A loop lysine, flanked by two aspartates, marked the site where a nanobody was modelled against Ficolin-1-like from Diabrotica virgifera virgifera. Nearby loops offered a methionine, phenylalanines and arginines.

Target: MQTRGGGWTVVQRRIDGSVDFYRDRREYKFGFGDLNGEHWLGLENLYHLTAFKDNQLLVELVDKDGIIAYALYNSFAIGSELEDYYLNTLKGYSGDAGDSLTYHLGQKFTTKDLDLDQYSGNCAELELGAWWYNACYQSNLNGKFRNMFRTEAYSDKGINWFSFRNDKYFLSQTRMLVRPKF

Starting nanobody: QVQLVESGGGSVQAGGSLRLSCAASGQTSSIVNMGWFRQAPGKEREGVAALQTRTGITYYADSVKGRFTVSLDNAKNTVYLQMNSLKPEDTALYYCAAEVSDDDYDPNVPPWKYWGQGTQVTVSA

A model of the two together, with the target as the first chain:
Amino acid sequence: MQTRGGGWTVVQRRIDGSVDFYRDRREYKFGFGDLNGEHWLGLENLYHLTAFKDNQLLVELVDKDGIIAYALYNSFAIGSELEDYYLNTLKGYSGDAGDSLTYHLGQKFTTKDLDLDQYSGNCAELELGAWWYNACYQSNLNGKFRNMFRTEAYSDKGINWFSFRNDKYFLSQTRMLVRPKF
Amino acid sequence: QVQLVESGGGSVQAGGSLRLSCAASGQTSSIVNMGWFRQAPGKEREGVAALQTRTGITYYADSVKGRFTVSLDNAKNTVYLQMNSLKPEDTALYYCAAEVSDDDYDPNVPPWKYWGQGTQVTVSA
């Protein structure tokens, strides 16, 4: 990865909708997908990467028109499994995508089968994804991949980053990348 | 104000190959996605392959992955569909389509604004 220097580990990649991201807690813990395509690294692996060494988080977003934007956080960490992988640390925002992740700071990771959000229902079931949901989100990068061949207007169930576009827009590609901070 | 002209359709036996072309003209700088759709007799039109012009990223229907390849010649404003290992179920009228930029990101603007007239592909058993 050459964006903002090398040495990035891919935590999440969305490209073409080939992998289903509406998964349960066990799958989000251990990871799923295709390392050469769409995948989720796994919350347990992400915890171990970020728990004992300061890491940057880079979020790369591509809208449906091919416009690329970035959100960079100079400090990023999640909690252990016993802490429900909560979004522990998020500091030092920069980039041109806007900050749609700080809303989620301190929230536990919710999946369709384990509701840990601030909403009366399960945000993961409502938004067809898994995330550090609040009530519910300003970002939803593990949301449903919207069919590129659609003929209808936008849907609010897609892959979203509110500050870059809006909550009814879908992004065509995403990556979440982590790297030890020097 | 974009015109799309398809070519390259025809008849081929199963297992064969065809290459479709779609030349775009007019206000082509506004095009952000180009794609191929198809419609078989008695069926709804379906997406086949698409390409995002800024990034070069491609998308495919599951039924054609590994067999079809979409590509773009930016200098000629022409998108191609290389169709290999053709099957009788690929028989359809193939349309080129273009999506143009949406200045306000308005959720009520429909995608895939411009369409060609179609080119027939017939695959015999």

All structures and binding effects here were computed, and would need experiments to confirm them. Numbering is sequential along each chain. Each mutant was compared with the template, the best design up to that point.

The first mutant combined Y59P and P107L. In CDR2, Y59 had rested on target D16, F145 and M148; in CDR3, P107 had shared a backbone hydrogen bond with target Y154. Predicted affinity fell sharply, and no reliable pose emerged. Losing the aromatic ring or distorting either loop could have been responsible.

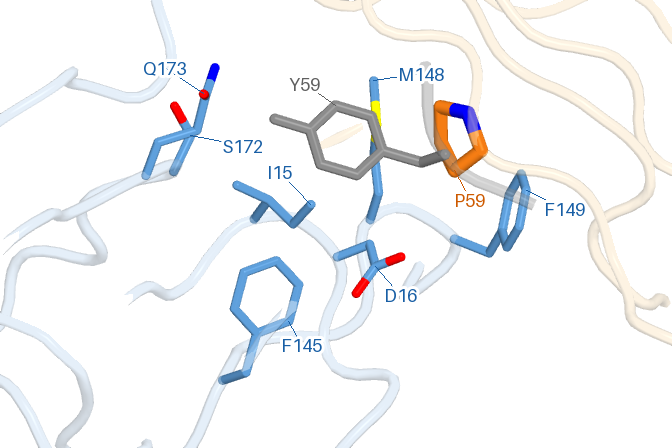
Y59P near target D16, F145 and M148, with the old side chain gray, the new one orange and target residues blue. The close-ups each come from a single predicted structure, whose polar contacts are dashed; the text counts only contacts that most of the models share.

R54Q in CDR2 came with E99R in CDR3. R54 had contacted target D65, G66 and I67, while E99 had formed salt bridges with target K64 and R150. The mutant greatly underperformed in silico and could not be placed with confidence. Arginine at 99 probably faced repulsion from the glutamate's former partners.

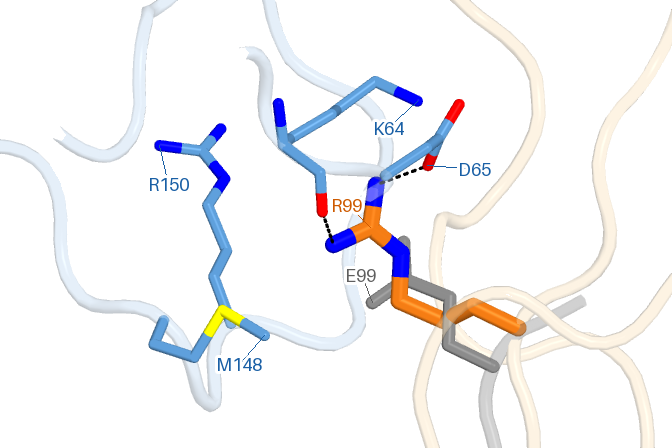
E99R near target K64 and R150.

N33Y replaced a CDR1 asparagine that had hydrogen-bonded to the backbone of target K64. Predicted affinity rose substantially, and this became the template. Y33 lay against target K64 and M148, its ring plausibly covering their nonpolar stretches. Contacts with target G66 disappeared, but binder R54 and E99 gained salt bridges to target D65 and R146, respectively.

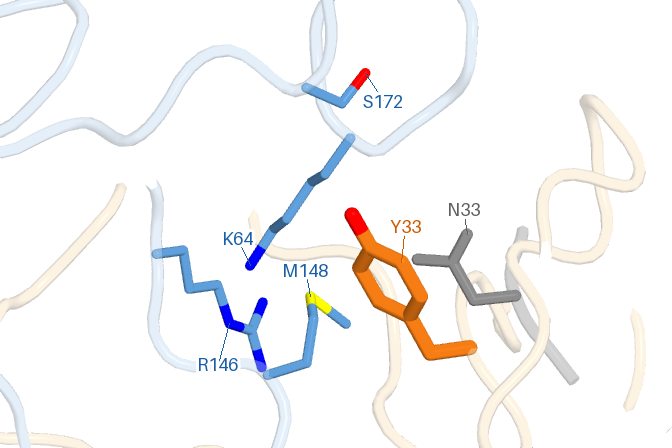
N33Y near target K64, R146 and M148.

Y33M exchanged that ring for a flexible chain, while A50L enlarged a CDR2 residue touching target F149. Predicted affinity was lower. L50 reached both M148 and F149 on the target, but M33 only grazed K64 and M148, and binder E99 lost its bridge to K64. Methionine may have covered this surface less steadily than tyrosine.

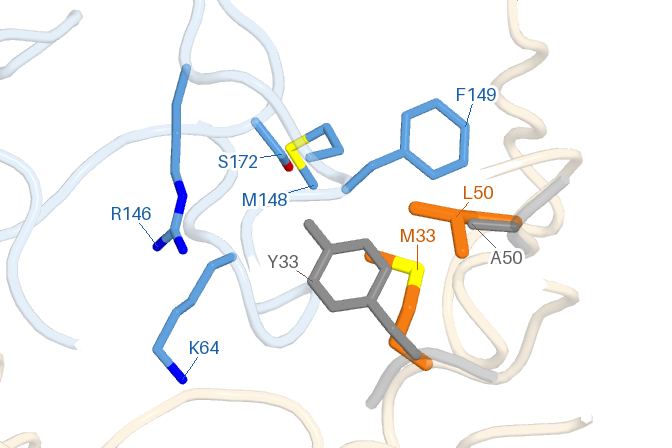
Y33M and A50L near target K64, M148 and F149.

P111S altered a CDR3 proline resting on target T151. Predicted affinity was essentially unchanged. The serine hydrogen-bonded to target R146, perhaps offsetting the lost packing and the loss of binder R54's salt bridge.

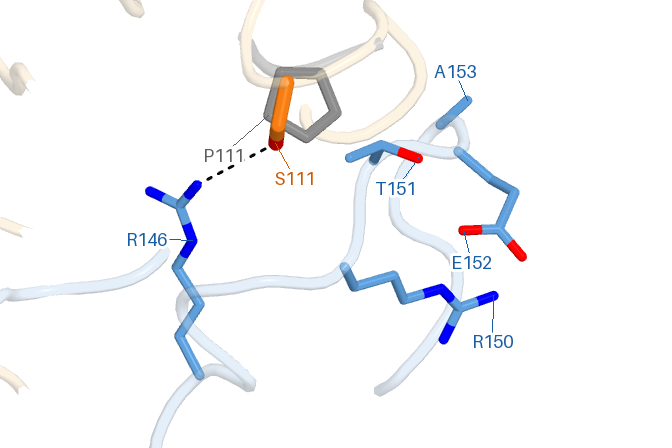
P111S near target R146 and T151.

Also in CDR3, D103R changed a residue with no stable target contact, and Y105S removed a ring lying against target K168 and Y169. The pair performed about like the template in silico. R103 touched target R165 despite their like charges, and S105 still reached target Y169. This region seemed tolerant.

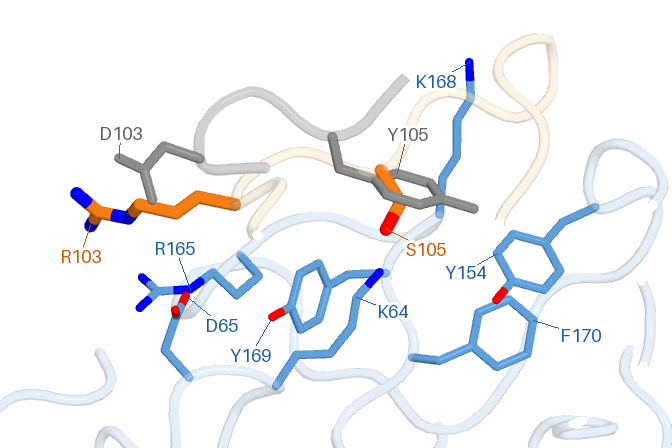
D103R and Y105S near target R165, K168 and Y169.

Y33K put lysine in place of the ring on target K64 and M148. Predicted affinity decreased. K33 kept only the M148 contact, and the salt bridges gained with tyrosine vanished. A positive chain was probably a poor neighbour for target K64 and R146.

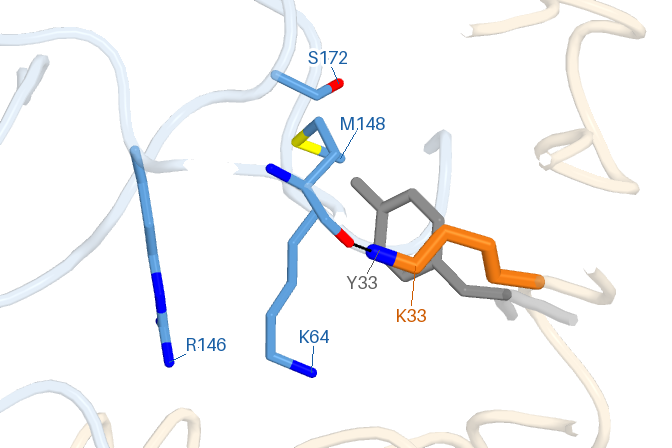
Y33K near target K64, R146 and M148.

Y59D was paired with W112Y in CDR3. Y59 had covered target D16, F145 and M148, and W112 had touched M148 and hydrogen-bonded to its backbone. The combination was expected to hurt considerably. Both new residues bonded to that backbone and touched target M148 and F149, but position 59 no longer reached D16 or F145. A carboxylate likely suited this partly oily, partly acidic patch poorly, though W112Y may have contributed.

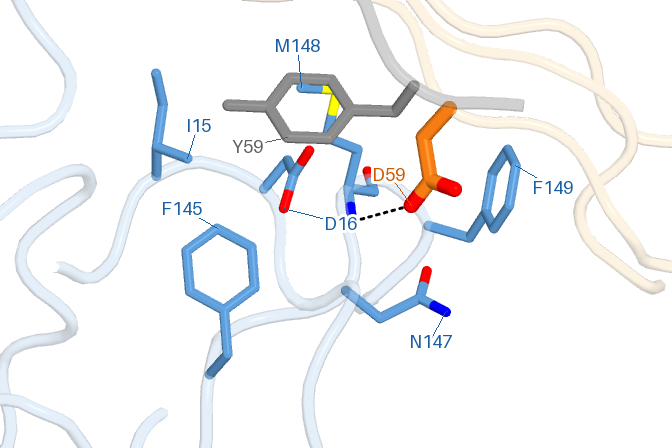
Y59D near target D16, F145, M148 and F149.

I57T and Y59F changed two CDR2 residues, the first touching target I15 and the second target D16, F145 and M148. The mutant outperformed the template in silico and replaced it. F59 kept all three contacts, suggesting the hydroxyl was dispensable, while T57 only brushed target I15, D16 and Q173. The contacts did not explain the gain.

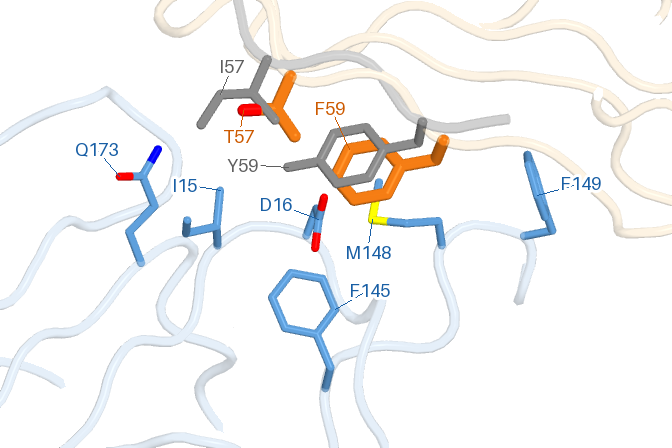
I57T and Y59F near target I15, D16, F145 and M148.

Next came Y105S with P111V. Here Y105 had hydrogen-bonded to target R165 and leaned on R165 and Y169, while P111 had met target T151, E152 and Y154. Predicted affinity held level. S105 made no lasting contact and V111 merely skimmed target A153. The lost contacts may have mattered little, or been offset by binder Y33 newly touching target R146.

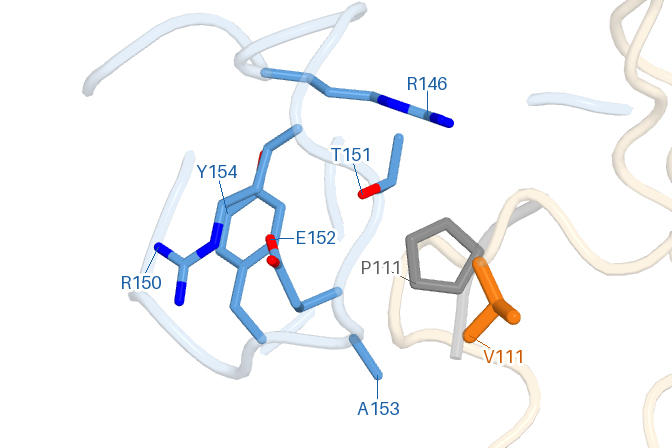
P111V near target T151, A153 and Y154.

S101R and P107S were made together in CDR3. S101 had hydrogen-bonded to target D65; P107 had touched target K168 and shared a backbone bond with target Y154. Predicted affinity increased, and both substitutions entered the template. R101 formed a salt bridge with target D65, binder R54 regained its own, and S107 had no persistent partner. Charge pairing around D65 was the likeliest reason, although neither substitution was tested alone.

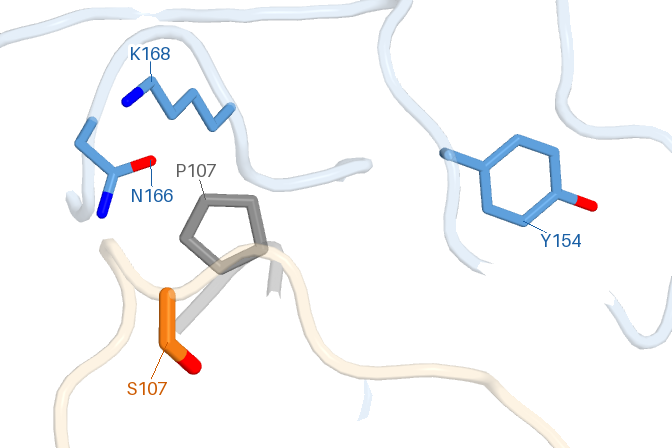
P107S near target Y154, N166 and K168.

F59M and Y105W replaced two rings. F59 had sat on target D16, F145 and M148, and Y105 had contacted target R165, N166 and Y169. Predicted affinity was much lower. M59 shifted to target N147, M148 and F149, W105 retained only target Y169, and binder Q52 lost its hydrogen bond to target S172. As with aspartate at 59, leaving D16 and F145 may have been costly.

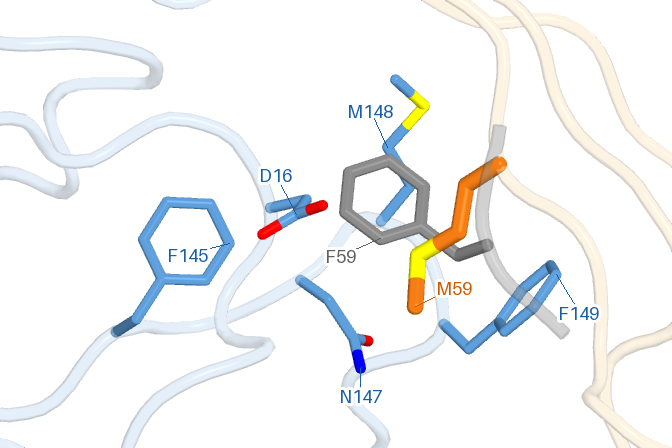
F59M near target D16, F145, N147 and M148.

Y33L and E99L placed leucines where Y33 had touched target K64 and M148, and E99 had bridged target K64 and R146. The mutant underperformed by a wide margin in silico, yielding no trustworthy pose. Target K64 had presumably lost its aromatic cover and its countercharge at once.

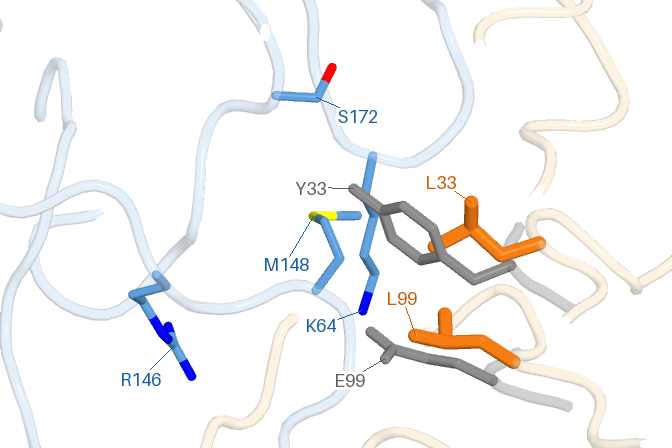
Y33L and E99L near target K64, R146 and M148.

Y33P removed the same ring, alongside N108D at a CDR3 position that had grazed target A153, Y154 and S155. Predicted affinity fell steeply. P33 touched only target M148, D108 stayed marginal, and binder Q52 and R54 lost their links to target S172 and D65. Proline probably left K64 uncovered and may have bent CDR1.

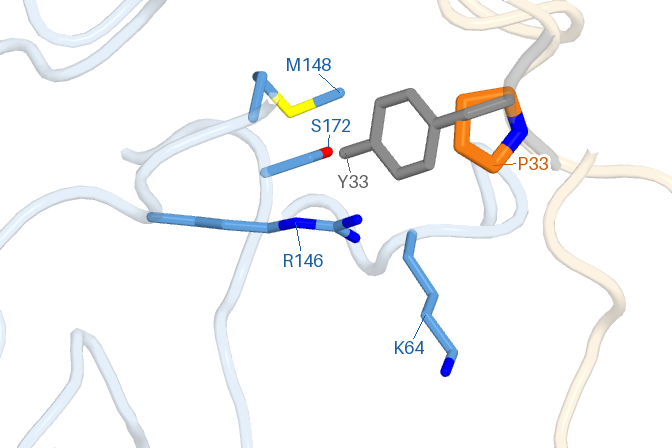
Y33P near target K64, M148 and S172.

A50S accompanied E99R. A50 had touched target F149, and E99 had paired with target K64 and R146. These substitutions were expected to hurt severely, and the complex could not be modelled confidently. Both mutants carrying E99R fared alike, pointing to charge reversal without isolating it.

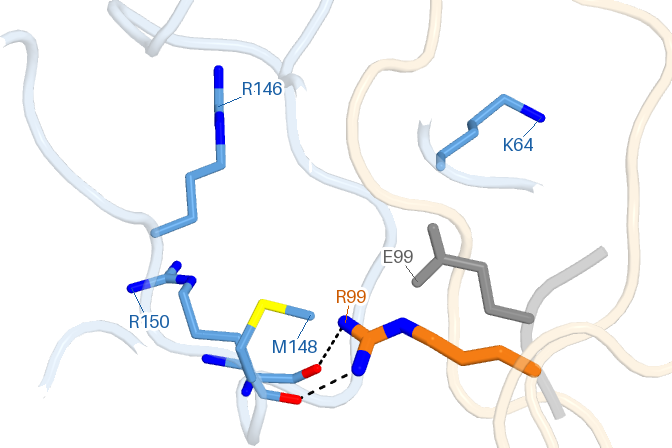
E99R near target K64, R146 and R150.

T55V changed a CDR2 residue lightly touching target G66 and Q173, while E99G removed the side chain bridging target K64 and R146. Predicted affinity decreased. V55 settled against target Q173, but G99 made no stable contact, and binder Q52 lost its hydrogen bonds to target K64 and S172. The lost polar interactions probably outweighed the added packing.

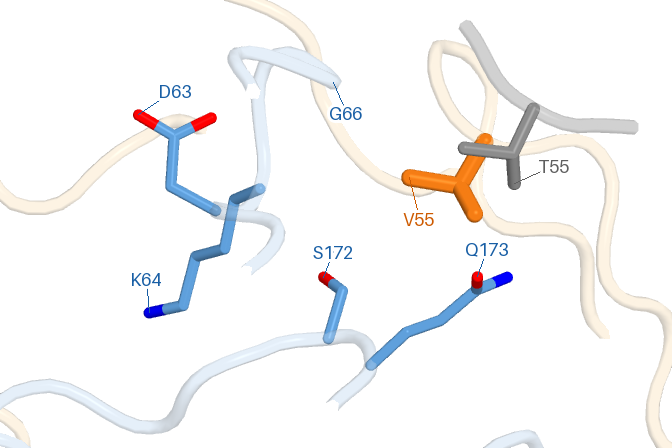
T55V near target G66, S172 and Q173.

The best design overall carried N33Y, I57T, Y59F, S101R and P107S. Its predicted affinity was far higher than the starting nanobody's, and its interface was modelled with confidence.

Final nanobody: QVQLVESGGGSVQAGGSLRLSCAASGQTSSIVYMGWFRQAPGKEREGVAALQTRTGTTFYADSVKGRFTVSLDNAKNTVYLQMNSLKPEDTALYYCAAEVRDDDYDSNVPPWKYWGQGTQVTVSA

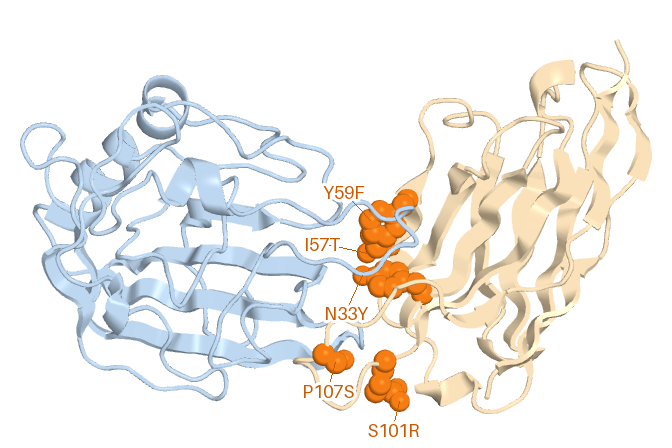
The final complex, with the target pale blue, the binder pale orange and side chains differing from the start as orange spheres.

The predictions favored a binder that surrounded target K64: tyrosine at 33 against K64 and M148, glutamate at 99 pairing with K64 and R146, and glutamine at 52, never varied, bonding to the K64 backbone and S172. They also favored an aromatic ring at binder position 59 over target D16, F145 and M148, and arginines at 54 and 101 beside target D65. Among these, only position 33 was varied alone, so the other preferences were less certain. Binder positions 103, 105 and 111 tolerated some changes without predicted benefit. The choices to avoid were flexible or non-aromatic replacements for the rings at 33 and 59, and removal or reversal of the negative charge at 99.